Mutations in a nanobody designed against a T9SS type B sorting domain-containing protein

The target was a T9SS type B sorting domain-containing protein from Flavobacteriaceae, possibly a single domain of it. The site comprised several β-strands and their adjoining loops, and the binder was a 115-residue nanobody (VHH).

Target sequence: MVVEDENGCTAEAQINMEFIDIEIPNFFTPNDDGDNDTWVPENLEGFPRARVEVFDRYGRIITQFGHKGEWDGTYNGSLLPTGDYWYTITLDGGRQFVGNVTLYR

Starting nanobody: EVQLVESGGGLVQAGESLRLSCAASGSTISDEPVGWYRQPPGKQREGVAAIMPNGMELYAESVKGRFAISKANAKNTVYLQMNSLRPEDTAVYYCKVEVDSREYWGQGTQVTVSS

Here is the predicted structure of the unmutated complex.
Amino acid sequence: MVVEDENGCTAEAQINMEFIDIEIPNFFTPNDDGDNDTWVPENLEGFPRARVEVFDRYGRIITQFGHKGEWDGTYNGSLLPTGDYWYTITLDGGRQFVGNVTLYR
Amino acid sequence: EVQLVESGGGLVQAGESLRLSCAASGSTISDEPVGWYRQPPGKQREGVAAIMPNGMELYAESVKGRFAISKANAKNTVYLQMNSLRPEDTAVYYCKVEVDSREYWGQGTQVTVSS
Repeated sequence: MVVEDENGCTAEAQINMEFIDIEIPNFFTPNDDGDNDTWVPENLEGFPRARVEVFDRYGRIITQFGHKGEWDGTYNGSLLPTGDYWYTITLDGGRQFVGNVTLYR
Repeated sequence: EVQLVESGGGLVQAGESLRLSCAASGSTISDEPVGWYRQPPGKQREGVAAIMPNGMELYAESVKGRFAISKANAKNTVYLQMNSLRPEDTAVYYCKVEVDSREYWGQGTQVTVSS
């Protein structure tokens, strides 16, 4: 696959094709078993300007990170409980995704 | 048991408006986060908007400025006002709430926007 940017008309600048887009996991299990111990959208590292924000169920900011970051289910060193946490993911060109991820302990 | 019932969907022309309702029973949702999701034909479900107990509203970029989420706590109901509808807004719309660490989803309401 060839990465392309040939359309010349980029209204807020969507590149016609990223060869892999993000995939957003809807859960993780931060229990130090080596599987699903952090939450990060798959392929986020391919989007250098990405910004992820995670909020608790009350709307308070828990963490934020860029394309090389991830979230381990903690806030200020404290383990957060099982439940839904809400996110925004902003990518290049102003693409923004919202939703929730379930933390299971 | 918590139940969510979506309503307000239908067939409309591009540029028109619809207001979706998500009525909850079996628990009070006034202090719970509530989200709206949609599943377009042949695509995966995607987040549309959410309203948090502190009043913060989250929107996908594709709907920002056109859709507004709100709640009527006295009616135990969350709304999605959808203005300036486009054919790409065609989808089944679902509401979702988390109560007592469990997710509850409605059955969905169909929105179809024709040109």

Nothing was measured in the laboratory, and all structures and outcomes were computed predictions. Residues were numbered sequentially along each chain, not by an antibody scheme.

In the starting model, the nanobody's first two binding loops, CDR1 and CDR2, met the target's Arg57–Gly59 loop and neighbouring strand residues, including Phe55, Trp86 and Val98. CDR3 faced target Asp84, Asn100 and Thr102, while framework residues formed hydrogen bonds to target Gln96 and Asn100. Each round was built on and compared with the best design so far, called the working design.

In round 1, the predicted change in binding for Lys96Tyr was negligible. This CDR3 lysine had formed a salt bridge with target Asp84 and a hydrogen bond with Asn100. Tyrosine hydrogen-bonded to both and lay against target Trp86 and Asn100, while binder Glu103 lost its bond to Asn100. The added packing may have offset the lost interactions. The mutation was not kept.

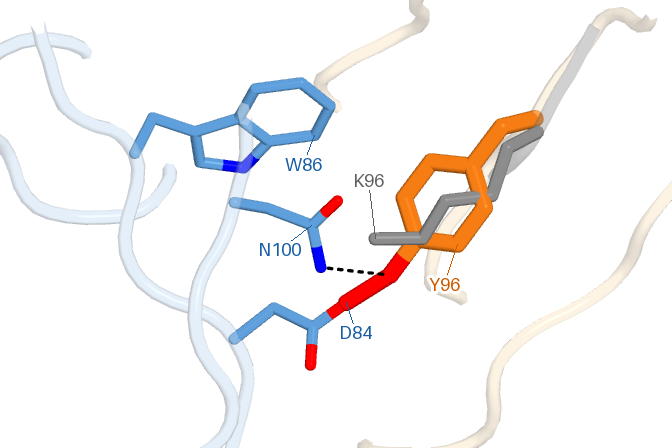
Lys96Tyr beside target Asp84, Trp86 and Asn100, with the old side chain in gray, the new one in orange and target residues in blue. Each close-up shows one of several predicted models, with close polar atoms joined by dashes; the text counts only contacts that most of the models share.

With Met52Tyr/Lys96Arg in round 2, binding was predicted to be far poorer. Binder Met52 had rested against target Arg57, Gly59 and Trp86, and binder Lys96 had paired with target Asp84. The variant could not be placed reliably, so its contacts were unknown. A rigid ring may have fitted badly where flexible methionine had lain, but the bulkier arginine could also have been responsible.

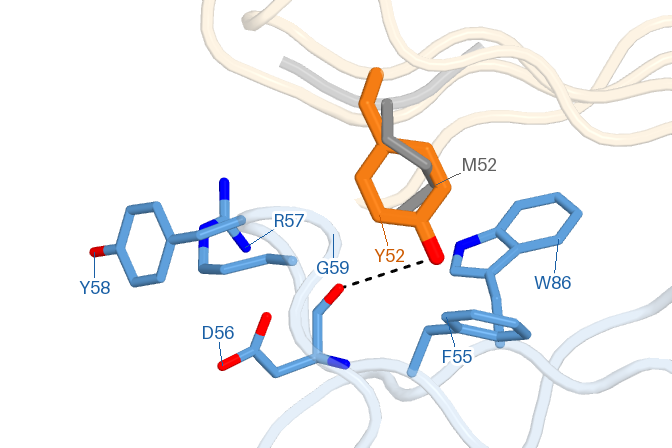
Met52Tyr with target Phe55 through Gly59 and Trp86.

As for Ser101Lys in round 3, the nanobody was modelled as binding about as well as before. Serine and lysine alike only grazed target Thr82, suggesting that the added charge found little to engage at this edge of the site. The starting sequence remained the working design.

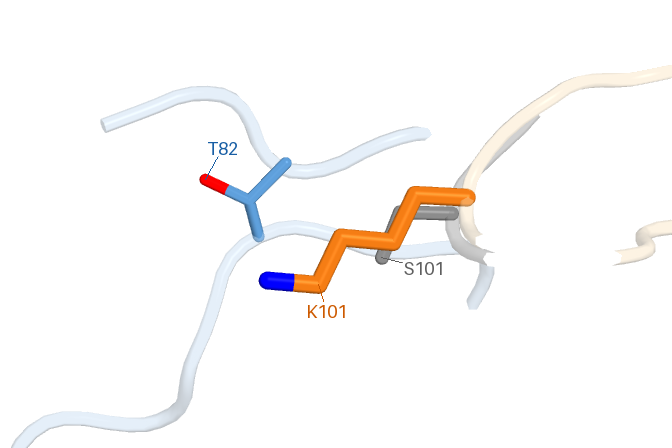
Ser101Lys near target Thr82.

Once Glu32Leu/Glu103Arg was made in round 4, the nanobody was expected to grip far more loosely than the working design. Binder Glu32 had formed a salt bridge with target Arg57, which leucine could not reproduce. Binder Glu103 had hydrogen-bonded to target Asn100 and Thr102 while lying near the like charge of Asp84. Arginine might have complemented that acid, but no dependable complex emerged, and the two effects could not be separated.

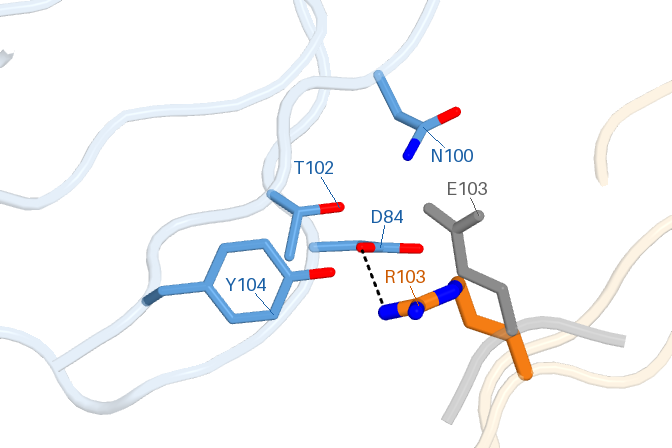
Glu103Arg with target Asp84, Asn100, Thr102 and Tyr104.

In round 5, the computed effect of Gly35Asn/Glu98Arg was a large decrease in binding. Binder Gly35 had only brushed target Trp86, whereas binder Glu98 had held target Arg57 through a salt bridge and a backbone hydrogen bond. The new arrangement was uncertain. Repulsion between the arginines and crowding from a side chain added at position 35 were both plausible causes.

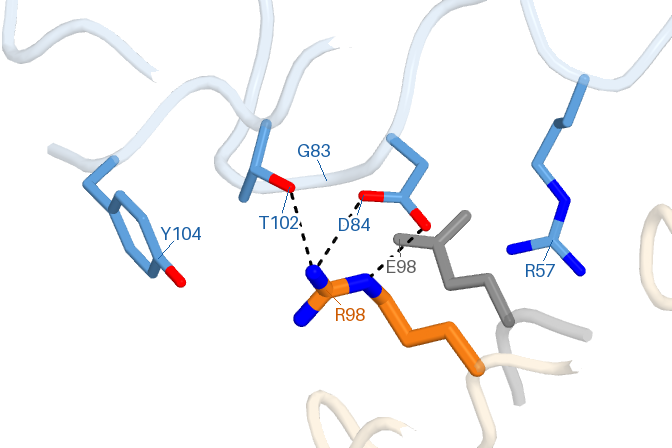
Glu98Arg with target Arg57, Gly83, Asp84, Thr102 and Tyr104.

With Leu58Gly in round 6, predicted binding was much poorer. This CDR2 leucine had covered target Thr88 and Val98 on the face of the strands, and without it the nanobody had no well-defined position. Glycine removed the nonpolar side chain and may also have loosened the local backbone.

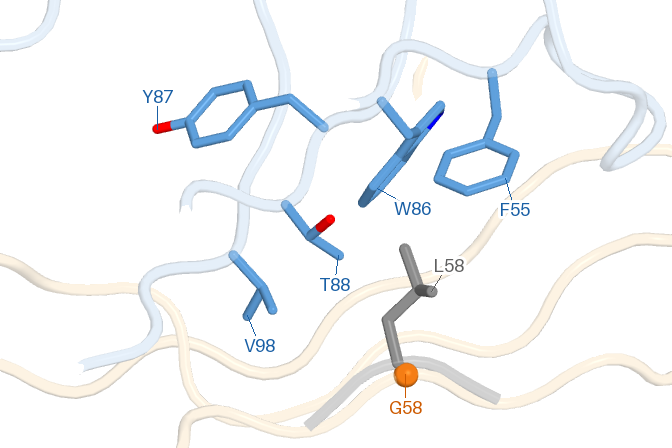
Leu58Gly laid onto the earlier design's pose, with target Phe55, Trp86, Thr88 and Val98.

As for Glu32Trp/Met52Trp in round 7, the nanobody ended up binding far worse in the prediction. Both original residues had engaged target Arg57, one by charge and the other by packing. Tryptophan can stack against arginine, but no credible binding geometry was found. Loss of the salt bridge, excess bulk beside the target loop, or both may have been to blame.

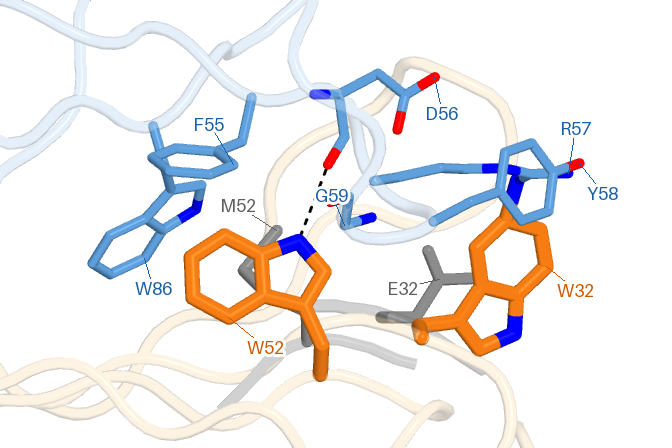
Glu32Trp and Met52Trp with target Phe55 through Gly59 and Trp86.

Once Glu98Asn was made in round 8, the expected grip was far looser than that of the working design. Besides engaging target Arg57, the glutamate had lain against target Asp84 and hydrogen-bonded to its backbone. Asparagine removed the like charge beside Asp84, yet the complex could no longer be modelled with confidence. Glutamate's reach, charge or both apparently mattered more than that repulsion.

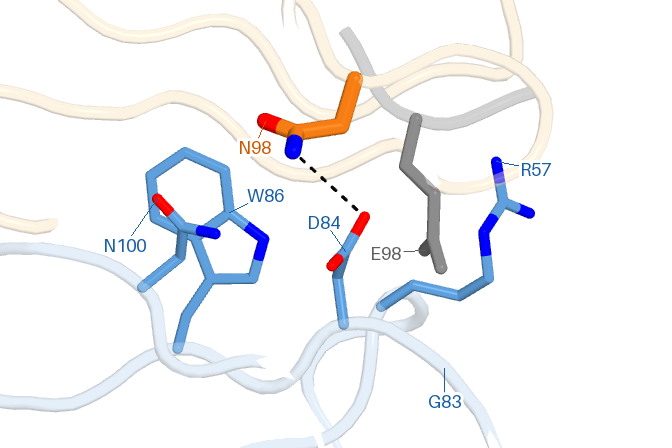
Glu98Asn with target Arg57, Gly83, Asp84, Trp86 and Asn100.

In round 9, the predicted change for Pro33Leu was a steep fall in binding. The CDR1 proline had nestled against target Arg57 and Trp86. No trustworthy contacts were available for leucine, but its longer, branched side chain may have been too large for the space beside these bulky residues. The working design was still the starting sequence.

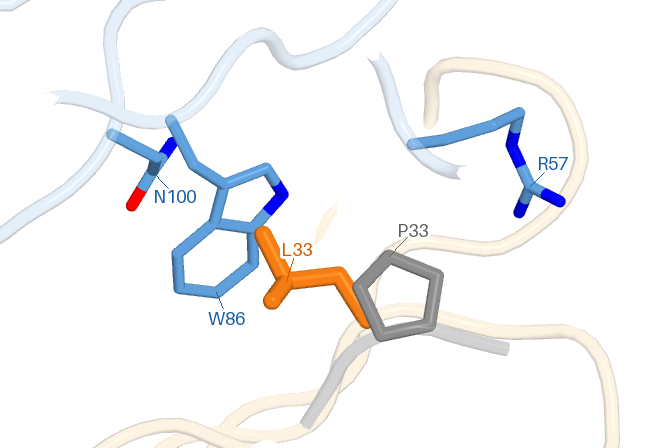
Pro33Leu laid onto the earlier design's pose, with target Arg57, Trp86 and Asn100.

With Met56Leu in round 10, binding was predicted to be better. Leucine touched the same target residues as methionine, Phe55 and Gly59. Nearby in CDR2, Asn54 gained a hydrogen bond between its backbone and that of target Tyr58. Binder Tyr59 gained a backbone hydrogen bond to target Gln96, which lost its bond to binder Lys64. The less flexible leucine may have helped seat the loop, and it was carried forward.

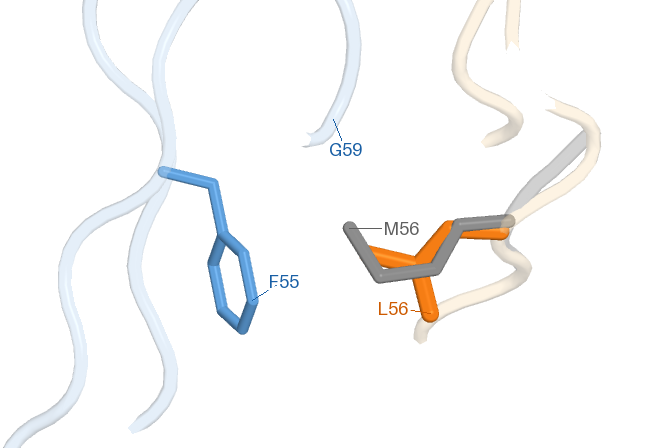
Met56Leu with target Phe55 and Gly59.

As for Pro33Ala/Lys96Tyr in round 11, modelled binding ended up about where it had been. Alanine kept the contact with target Trp86 but not with Arg57, and binder Glu98 lost its salt bridge and backbone hydrogen bond to that arginine. Tyrosine again hydrogen-bonded to target Asp84 and Asn100. The pair was not retained, although it suggested that position 33 accepted a small side chain more readily than a large one.

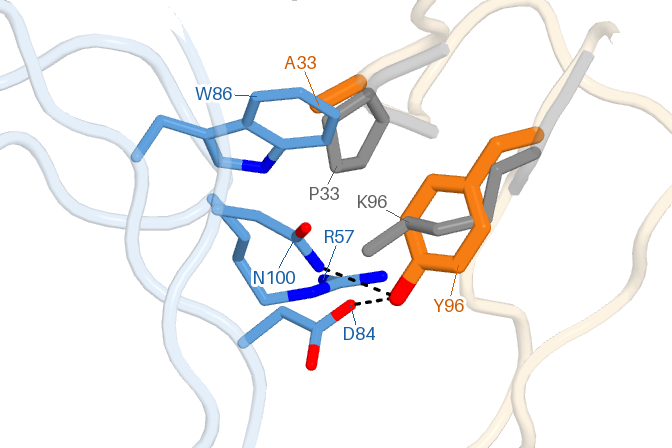
Pro33Ala and Lys96Tyr with target Arg57, Asp84, Trp86 and Asn100.

Once Leu58Val was made in round 12, the nanobody was predicted to hold the target far more loosely. Its placement became unreliable, as it had with glycine. Valine is nonpolar but shorter than leucine and branched nearer the backbone, so it may have failed to reach across target Thr88 and Val98. Hydrophobic character alone seemed insufficient.

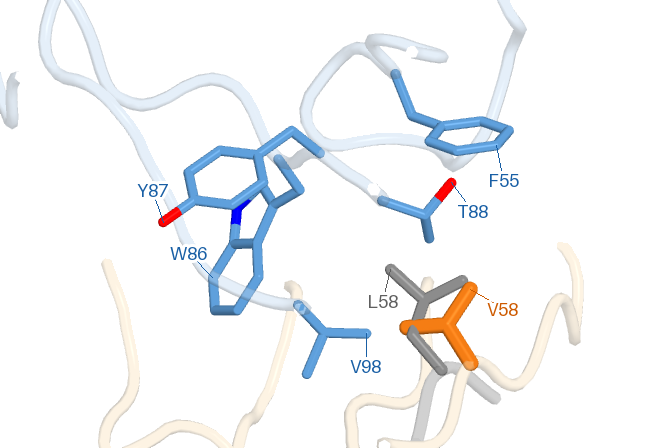
Leu58Val with target Phe55, Trp86, Thr88 and Val98.

In round 13, the computed change in binding for Lys96Tyr/Glu103Gln was an increase. Tyrosine replaced the lysine's salt bridge to target Asp84 with a hydrogen bond, kept the bond to Asn100 and lay against Trp86 and Asn100. Glutamine still bonded to target Thr102, though not to Asn100, and exchanged a like-charge contact with Asp84 for a hydrogen bond. Because Lys96Tyr had brought no gain earlier, relief of repulsion at position 103, alone or together with the tyrosine, was a plausible explanation. Both mutations entered the working design.

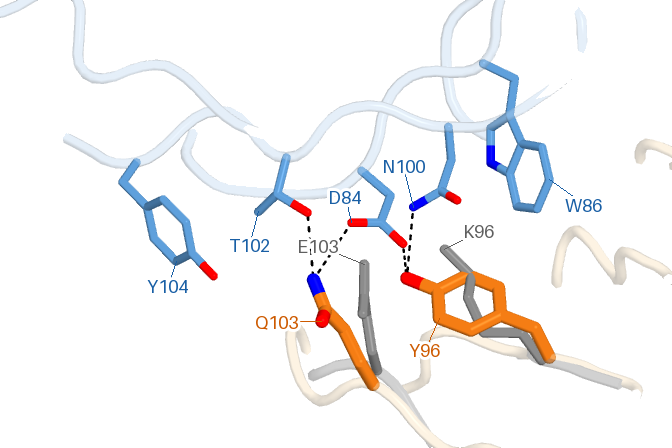
Lys96Tyr and Glu103Gln with target Asp84, Trp86, Asn100, Thr102 and Tyr104.

With Leu58His/Glu98Tyr in round 14, binding was expected to be far poorer. Polar histidine replaced a leucine that had been touching target Phe55, Thr88 and Val98, and a neutral ring replaced the glutamate beside target Arg57 and Asp84. The prediction settled on no clear complex. Both positions had been sensitive to single mutations, so either change might have sufficed.

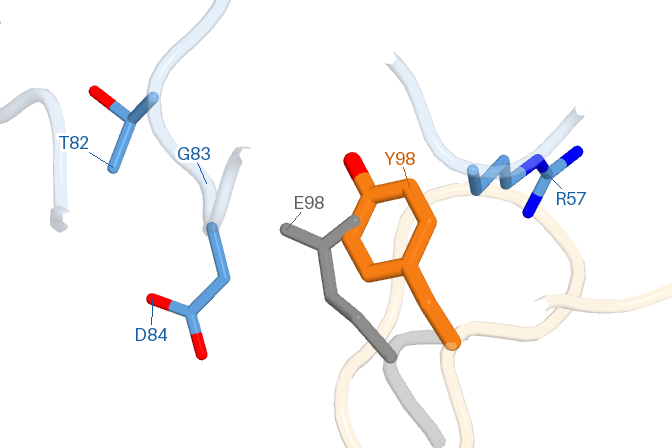
Glu98Tyr with target Arg57, Thr82, Gly83 and Asp84.

As for Tyr96Thr in round 15, the nanobody was modelled as binding worse. Threonine made only glancing contact with target Trp86 and lacked the tyrosine's hydrogen bonds to Asp84 and Asn100. Binder Gln103 also lost its bonds to target Asp84 and Thr102. A hydroxyl on so short a side chain apparently could not span the gap, and tyrosine stayed.

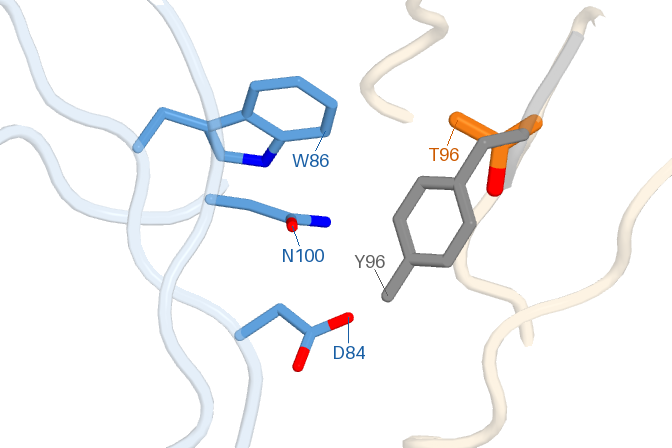
Tyr96Thr with target Asp84, Trp86 and Asn100.

Once Pro33Ala/Ser101Lys was made in round 16, the predicted grip was tighter than that of the working design. Alanine again touched target Trp86 but not Arg57, and binder Glu98 again gave up its bonds to that arginine. Binder Tyr37 now rested against target Trp86, while the new lysine merely skimmed target Thr82. The extra aromatic packing may have helped, but the contacts did not fully explain the gain. Neither mutation had been part of an improvement before, and neither could be credited alone. Both were kept.

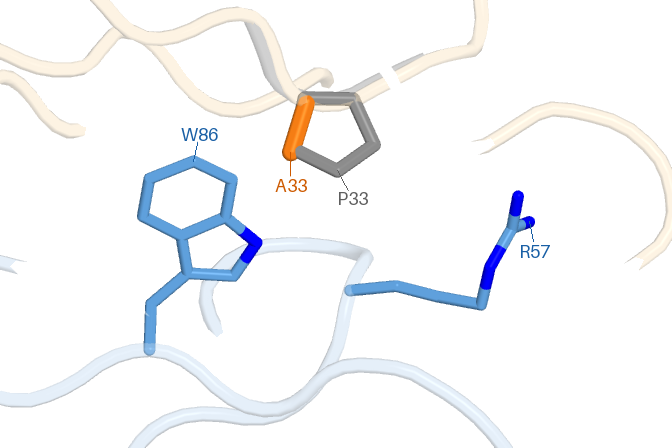
Pro33Ala with target Arg57 and Trp86.

In round 17, the predicted change in binding for Thr28Ser was essentially none. Neither side chain at this CDR1 position made lasting contact with the target, consistent with the loss of a methyl group mattering little. Threonine was retained.

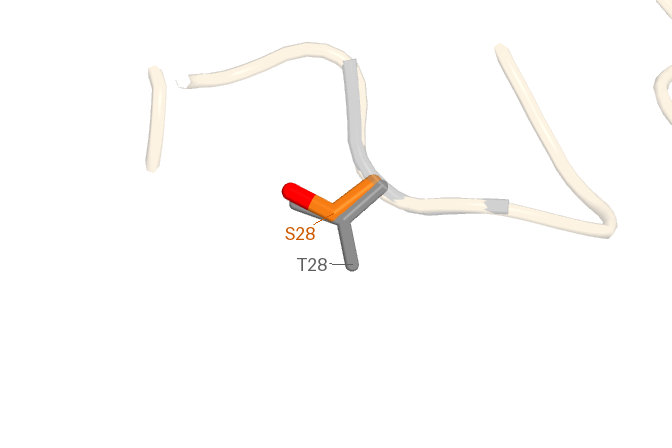
Thr28Ser, with no target residue close enough to be drawn.

With Thr28Ser/Tyr96Lys in round 18, computed binding was far poorer. Position 28 remained out of contact and its mutation had been neutral alone, which pointed to position 96. Lysine kept a hydrogen bond to target Asn100 but lost the ring's packing and did not recover its original salt bridge with Asp84. Binder Tyr37 and Leu58 lost contact with target Trp86 and Val98, respectively, although binder Lys101 gained a bond to the backbone of target Thr82. Lysine and tyrosine had been comparable in round 1, so the intervening mutations had probably made the interface depend on the tyrosine, which stayed.

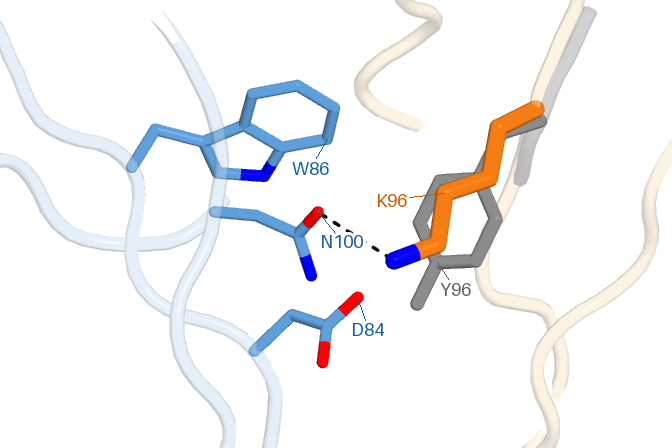
Tyr96Lys with target Asp84, Trp86 and Asn100.

As for Pro53Val in round 19, the nanobody ended up with better predicted binding. The CDR2 proline had touched target Tyr58, whereas valine lay against both Arg57 and Tyr58 and formed a main-chain hydrogen bond with Arg57. Proline has no backbone NH, so restoring one probably allowed this bond. Binder Asp31 gained a backbone hydrogen bond to the same arginine and binder Ala33 now touched it, while binder Asn54 lost its bond to the backbone of target Gly59. The mutation was adopted.

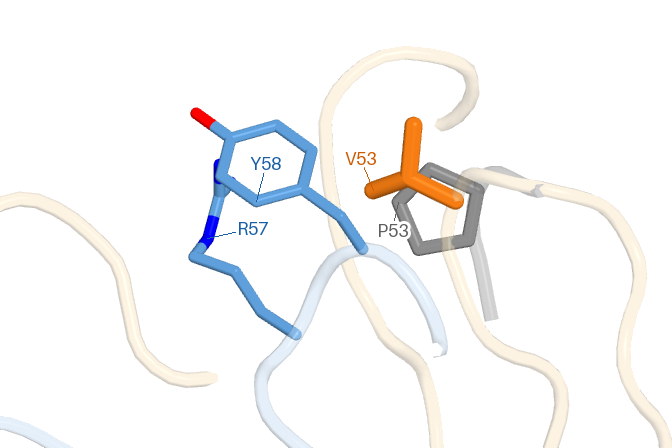
Pro53Val with target Arg57 and Tyr58.

The best design overall carried Pro33Ala/Pro53Val/Met56Leu/Lys96Tyr/Ser101Lys/Glu103Gln. It was predicted to bind far better than the starting nanobody, and its interface was modelled with confidence.

Final nanobody: EVQLVESGGGLVQAGESLRLSCAASGSTISDEAVGWYRQPPGKQREGVAAIMVNGLELYAESVKGRFAISKANAKNTVYLQMNSLRPEDTAVYYCYVEVDKRQYWGQGTQVTVSS

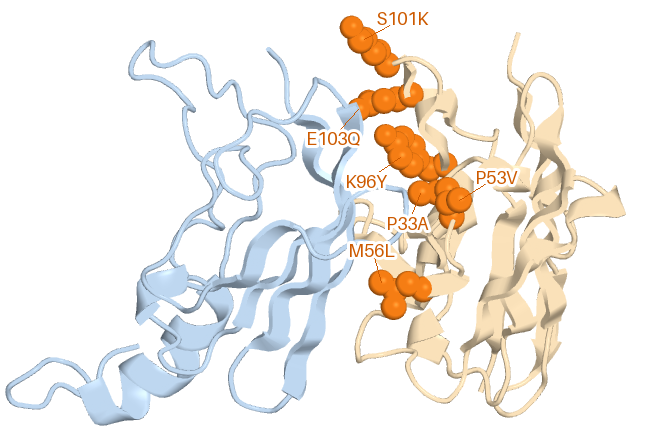
The whole final complex, with the target in pale blue, the nanobody in pale orange and side chains that differ from the start as orange spheres.

The predictions favored a binder that covered the target's strands with closely fitting nonpolar residues and met its Arg57–Gly59 loop with backbone hydrogen bonds. Binder Ala33, Tyr37, Ala50, Met52 and Tyr96 surrounded target Trp86. Leucine suited binder position 56, against target Phe55, and position 58, across target Phe55, Thr88 and Val98. Binder Val53 and Asn54 paired with the backbone of the target loop, while binder Glu32 supplied a countercharge to its Arg57. Around target Asp84, Asn100 and Thr102, the preferred combination was neutral and able to hydrogen-bond, with tyrosine at binder position 96 and glutamine at 103.

The predictions disfavored shortening binder Leu58, placing leucine at position 33, and giving up Tyr96 once its neighbours had changed. They also favored keeping binder Glu98, since every variant that replaced it fared far worse, even though its salt bridge was absent from the final model. Aromatic residues at binder position 52 and replacements of Glu32 warranted caution, but had been tested only in pairs. Binder positions 28 and 101 made little or no contact, and the single mutations tried there left predicted binding about the same.